# Side-chain substitutions in a minibinder against a Chamaesiphon immunity protein domain

A surface that mixes exposed hydrophobic side chains with carboxylates and backbone polar groups poses a chemical problem: a binder must cover the former without stranding the latter away from water. The target here, an Immunity protein 30 domain-containing protein from Chamaesiphon, presents such a site to a helical minibinder of 81 residues. All structures and binding effects are computed with a model, and none is measured.

Target sequence: MLDKEKIVKIINEIDSLFIEDTRYPIFWNQLTQLLSEDEQETIDFLDSCNDENIINNISSIFDNISSNLQSNKFIKCLKRLEIKFPNLLLYPMIEAAVYSMET

Starting binder sequence: RRRRRRFIANRLTFLYKRYFSEGREEELREILESRGMGEVFELLERFIEAGSEEEQFEAFEEIAESEKIVEALRVLEEYQQ

Structure prediction before any mutation:
Amino acid sequence: MLDKEKIVKIINEIDSLFIEDTRYPIFWNQLTQLLSEDEQETIDFLDSCNDENIINNISSIFDNISSNLQSNKFIKCLKRLEIKFPNLLLYPMIEAAVYSMET
Amino acid sequence: RRRRRRFIANRLTFLYKRYFSEGREEELREILESRGMGEVFELLERFIEAGSEEEQFEAFEEIAESEKIVEALRVLEEYQQ
């Protein structure tokens, strides 16, 4: 089952780091792993999320998640997020996720 | 390295969108221009004002490739305090 509390904790850690911190890849990998474990649970989490900061942080790894899931359903979820959060201007991150899928 | 630059760009644009929604974009322009980063501000404006997904993507990539992006983020984070 998706550990929503851990996702939020990791995002809070990321938000607290100075930009020069060398631990960013550790946290990005942890988020990627958690959000790649179960396609439907990840989609359900993202669809239900109303926190722009959480969505924006996760958008930085949309391509890594997409690379792991290889899922058109995930891409459709991301496009719903783009509509739900027009101010986040998510298209560049979504395009990277599309590019991460094998043809 | 590319991952880090795109992450920094994503954080910078998020902060800019916050300032923009609060009507503080001119305040931000003055700060960035005074520090020699006026070109970063112009890119941020292009990103926000992009009229198509293609333009949005292109502006974001230019932001991520900017040599001053790390310094710009530091300035905005300090100012936000």

Initially, binder helix 1 lies across target Ile19, Tyr24 and Trp28 and a polar stretch that includes target Asn56, Ser60 and Asp63. Helices 3 and 4 meet a second patch around target Leu89, Tyr91, Pro92 and Met93, while helix 5 reaches the target loop bearing Ile19 and Glu20. Each round modifies the baseline, the best binder so far, and is judged against it.

1. Arg3Asn, Arg4Tyr and Thr13Leu, all in helix 1, together improve predicted binding and enter the baseline. Asn3 retains the packing against target Trp28 and the hydrogen bond to the target Ser60 backbone, but trades the salt bridge with target Asp63 for a hydrogen bond and releases target Asn64. Tyr4 preserves the contacts with target Trp28 and the Ile19 backbone while adding target Tyr24, and Leu13 newly reaches target Leu89. Greater nonpolar burial is a plausible cause, although no substitution is isolated.

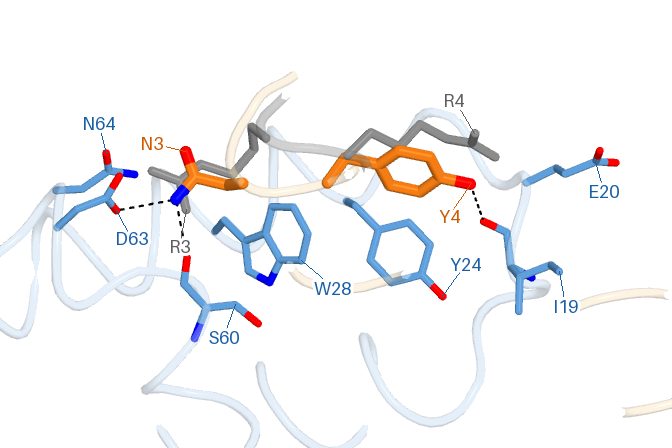
Arg3Asn and Arg4Tyr, with old side chains gray, new ones orange, and target residues, including Tyr24, Trp28 and Asp63, blue. The close-ups each come from a single predicted structure, whose polar contacts are dashed; the text goes by what most predictions agree on, which may be fewer bonds.

2. With Tyr4Arg, Leu13Ile and Glu77Asp, predicted affinity falls sharply, and the baseline stands. The variant has no reliable binding geometry. Losing the Tyr4 ring from target Tyr24 and Trp28 may contribute, yet the starting design accommodates Arg4. The β-branched Ile13 near target Leu89 could also matter, as could the shortening in helix 5 of Glu77, which only grazes target Ile19.

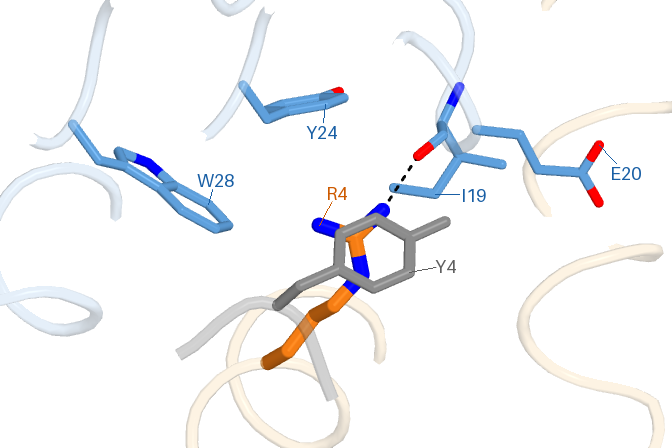
Tyr4Arg beside target Ile19, Tyr24 and Trp28.

3. Ile8Tyr alone is computed to be strongly unfavorable and is discarded. In the baseline, Ile8 of helix 1 rests against target Ile19. The variant cannot be placed with confidence, so it remains an inference that a bulky phenol fits poorly into this aliphatic contact.

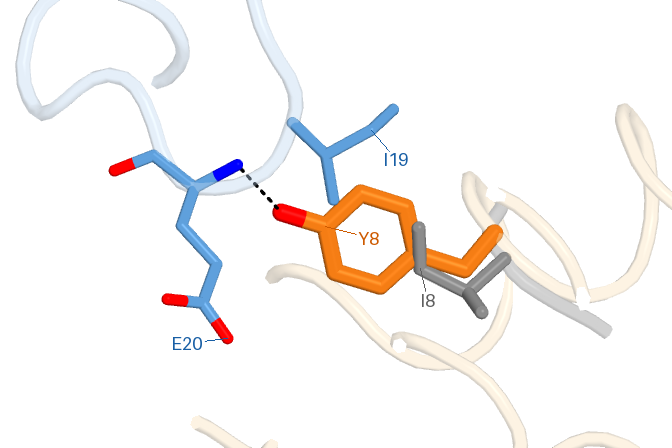
Ile8Tyr with target Ile19 and Glu20.

4. Combining Ile8Lys, Glu53Ile and Leu73Trp greatly reduces predicted binding, and none is kept. Ile8 and Leu73 (helix 5) both contact target Ile19 in the baseline, while Glu53 (helix 4) lies against target Tyr91. No dependable complex emerges. Added charge and bulk around target Ile19 would be consistent with round 3, but the three effects cannot be separated.

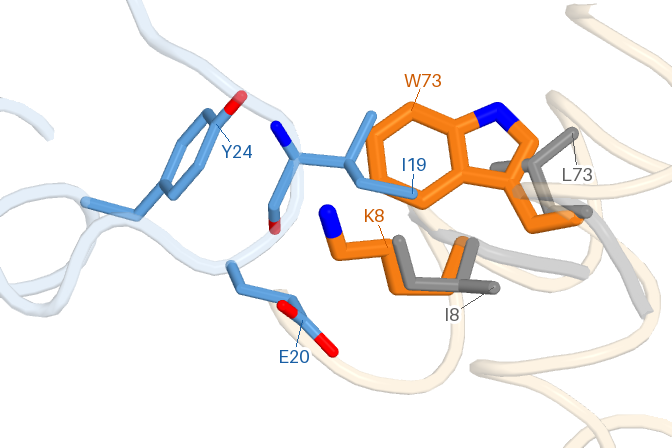
Leu73Trp and Ile8Lys, superimposed on the baseline pose, near target Ile19, Glu20 and Tyr24.

5. Arg11Lys leaves predicted binding essentially unchanged, so Arg11 stays. This helix 1 arginine only brushes target Ile19 and Tyr24, whereas lysine packs against target Ile19. Both offer a long, positively charged side chain, and the guanidinium group itself appears dispensable.

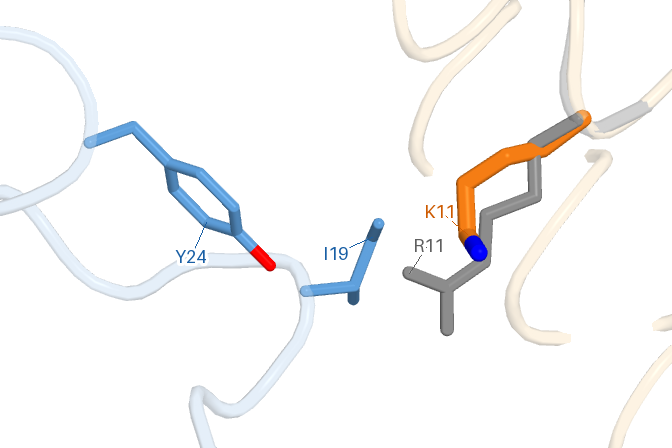
Arg11Lys next to target Ile19 and Tyr24.

6. Phe14Leu is superior by the score and joins the baseline. Either side chain extends from helix 1 to target Leu88 and Leu89, so the contacts do not explain the gain. The smaller residue may simply sit more easily against this part of the target.

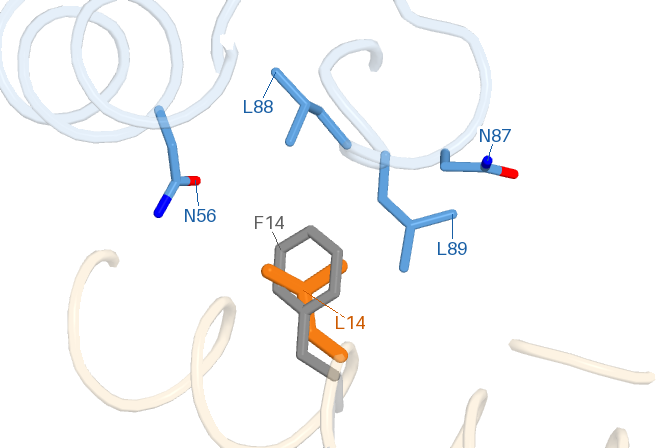
Phe14Leu among target Asn56, Asn87, Leu88 and Leu89.

7. After Asn3Glu, Arg6Tyr and Arg74Ile, predicted affinity falls, and the set is dropped. Glu3 still touches target Trp28 but loses the hydrogen bonds to target Asp63 and the Ser60 backbone. Tyr6 exchanges a salt bridge with target Asp63 for contact with target Ala96, and Ile74 in helix 5 exchanges one with target Glu20 for packing against that residue and target Ile19. Binder Arg2 takes up the pairing with target Asp63, but charge complementarity probably suffers overall.

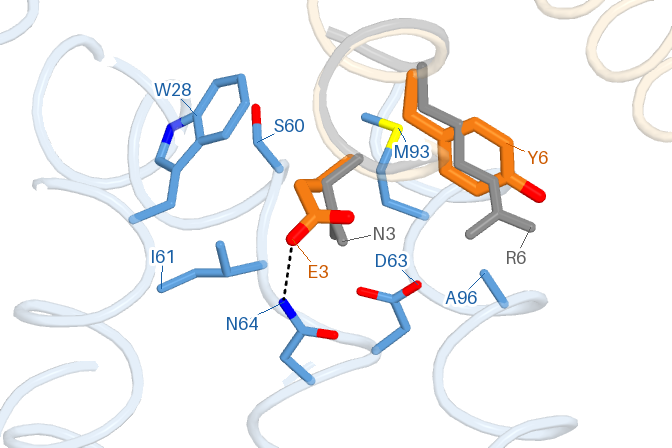
Asn3Glu and Arg6Tyr with target Trp28, Ser60, Asp63 and Ala96.

8. Glu53Asp is computed to be about neutral and is not adopted. The shorter side chain maintains contact with target Tyr91 and no longer sits close to the like charge of target Glu82. Merely withdrawing the carboxylate seems to offer little.

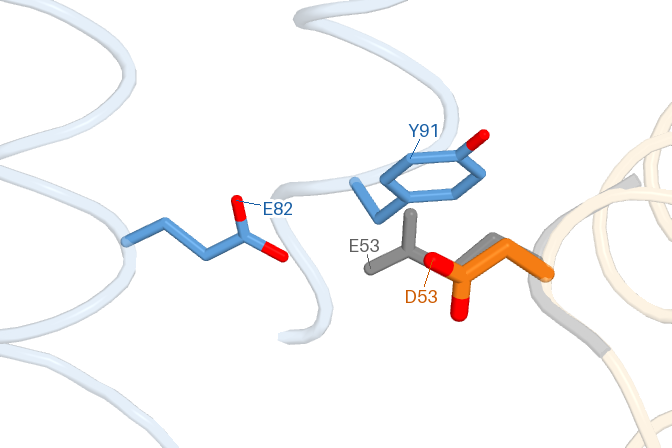
Glu53Asp near target Glu82 and Tyr91.

9. The pair Arg6Pro and Val70Phe is far inferior by the score, and the baseline is retained. Before substitution, Arg6 pairs with target Asp63, and Val70 of helix 5 touches target Glu20; afterwards the binding mode is uncertain. Proline removes both the charge and a backbone amide hydrogen and may distort helix 1, although the larger Phe70 could contribute.

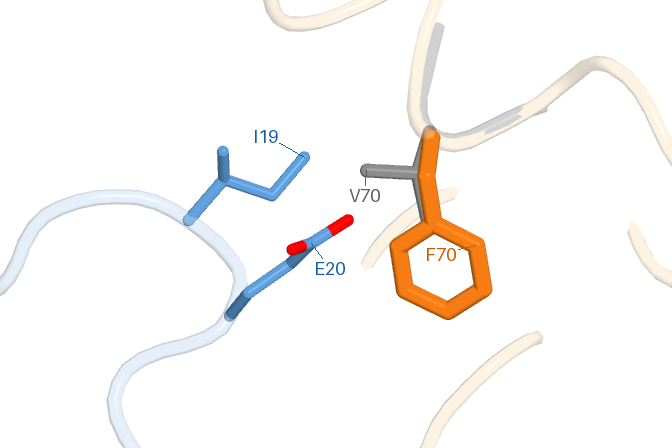
Val70Phe beside target Ile19 and Glu20.

10. Arg11Glu with Val70Phe reduces predicted binding, and neither is carried forward. Position 11 shifts from glancing contact with target Ile19 and Tyr24 to equally marginal contact with target Asn56, while Phe70 loses the valine's hold on target Glu20. Since lysine is tolerated at position 11, charge reversal against an acidic target is a possible cost. Phe70 permits a defined complex here, which suggests a role for proline in the larger loss of round 9.

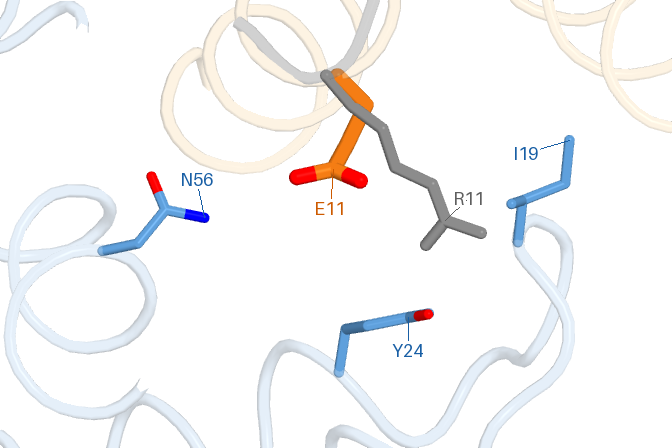
Arg11Glu with target Ile19, Tyr24 and Asn56.

11. Under Arg6Thr and Leu13Asp, predicted affinity falls steeply, and both are rejected. The model finds no trustworthy arrangement. Threonine cannot reproduce the salt bridge to target Asp63, and aspartate puts a charge where Leu13 lightly touches target Leu89. Both also have lower helix propensity than the residues they replace, so helix 1 itself may be weakened.

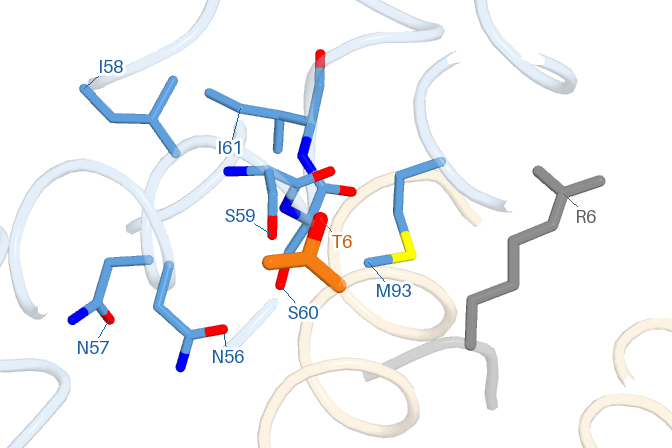
Arg6Thr, superimposed on the baseline pose, with target Asn56 through Ile61 and Met93.

12. Asn3Tyr with Tyr4Met is computed to be highly unfavorable, leaving the baseline in place. Tyr3 spreads over target Trp28, Ile61 and Asn64 and hydrogen-bonds to target Asn29, but forfeits the bonds to target Ser60 and Asp63. Met4 lies against target Ile19 and Tyr24, lacking the tyrosine's backbone hydrogen bond and its contact with target Trp28. The new packing apparently cannot replace these specific interactions.

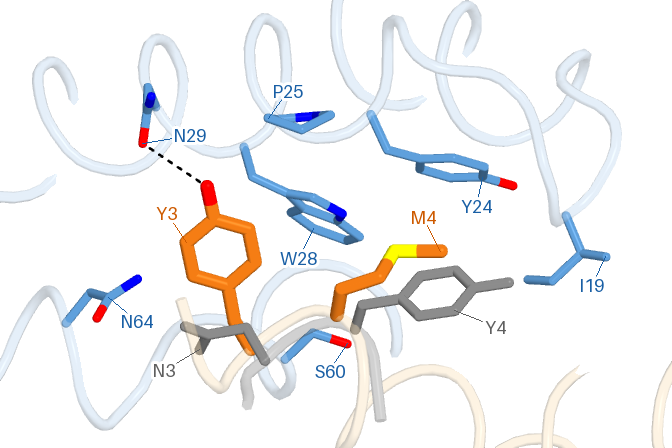
Asn3Tyr and Tyr4Met among target Ile19, Tyr24, Trp28, Asn29 and Asn64.

13. With Leu14Gln and Glu53Arg, predicted affinity rises, and both pass into the baseline. Gln14 stays against target Leu88 and adds hydrogen bonds to that residue's backbone and to target Asn56. Arg53 keeps target Tyr91 and converts the like-charge approach to target Glu82 into a salt bridge. Meanwhile, binder Asn10 redirects its hydrogen bonding from target Asn56 to the backbone of target Leu88 and Leu89, and binder Phe47 leaves target Leu89. Better polar pairing is a reasonable explanation, but either substitution could supply the gain.

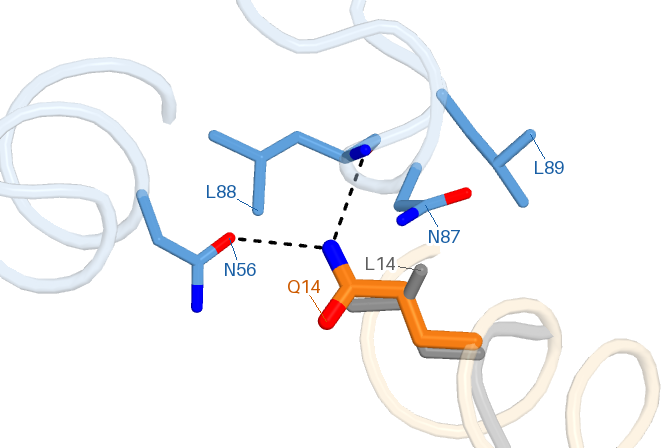
Leu14Gln with target Asn56, Asn87, Leu88 and Leu89.

14. Asn10Leu and Met37Leu make no clear difference to predicted binding and are not retained. Leu10 gives up the backbone hydrogen bonds and packs against target Leu89 and Met93, so nonpolar burial may offset the lost bonds. Position 37, in helix 3, makes no persistent target contact in either form.

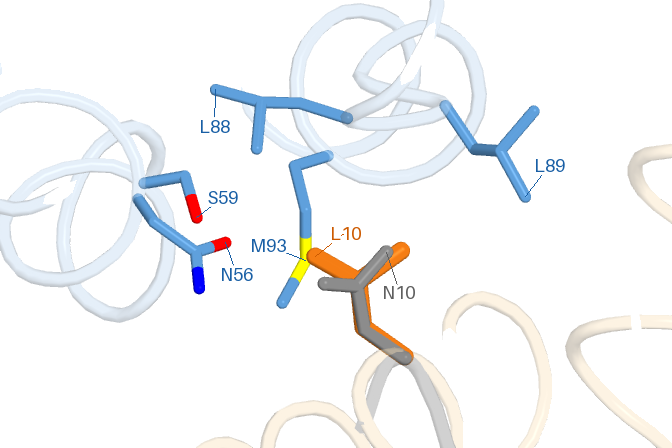
Asn10Leu beside target Asn56, Leu88, Leu89 and Met93.

15. Glu54Lys is roughly equivalent by the score, and Glu54 remains. Although adjacent to Arg53 in helix 4, neither side chain steadily engages the target. Added positive charge seems to achieve little without a partner.

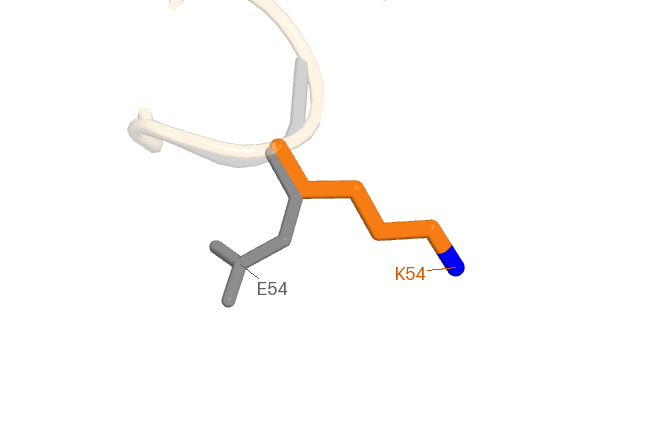
Glu54Lys, with no target residue near enough to be drawn.

16. Following Phe7Met, Ser66His and Glu71Lys, predicted binding is effectively unchanged, and the baseline is kept. Met7 in helix 1 preserves packing against target Tyr24 and Trp28 but loses target Ile19, suggesting that a flexible hydrophobic chain can stand in for the ring. Binder positions 66 (loop) and 71 (helix 5) have no lasting target contact before or after.

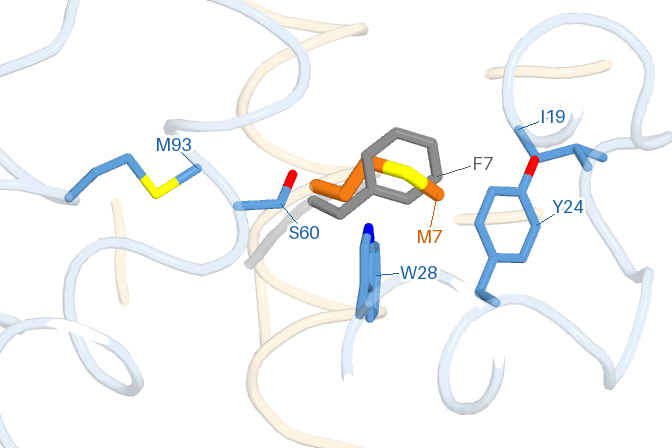
Phe7Met with target Ile19, Tyr24 and Trp28.

The best design is that of round 13, whose predicted binding is greatly improved over the start and whose interface is modelled with confidence. Its net substitutions are Arg3Asn, Arg4Tyr, Thr13Leu, Phe14Gln and Glu53Arg.

Final binder sequence: RRNYRRFIANRLLQLYKRYFSEGREEELREILESRGMGEVFELLERFIEAGSREEQFEAFEEIAESEKIVEALRVLEEYQQ

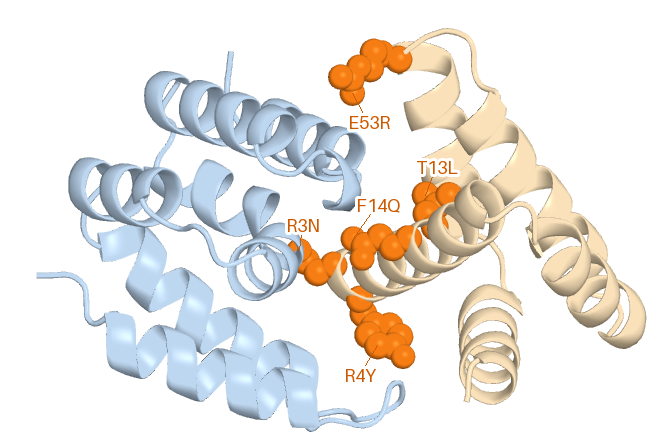
The final complex, with the target pale blue, the binder pale orange and side chains that differ from the start as orange spheres.

The predictions favor an interface carried mainly by binder helix 1. Against target Ile19, Tyr24 and Trp28, they favor tyrosine at position 4, a hydrophobic residue such as phenylalanine or methionine at 7, and a compact aliphatic residue at 8, supported by binder Leu73. Around this core, binder Asn3 and Arg6 suit target Ser60 and Asp63, and binder Gln14 suits target Asn56 and the Leu88 backbone. Position 10 accepts asparagine or leucine, and position 11 arginine or lysine. In helix 4, Phe57 and Phe60, which are never varied, cover target Pro92, while Arg53 complements target Glu82.

The clearest feature to avoid is a bulky side chain at position 8, where tyrosine alone sharply lowers predicted affinity. Less certainly, because they are tested only in combination, the predictions also disfavor lysine at 8, added bulk at 70 or 73, acidic residues at 3, 11 or 13, and replacements that remove the polar contacts of Asn3, Tyr4 or Arg6 or threaten helix 1.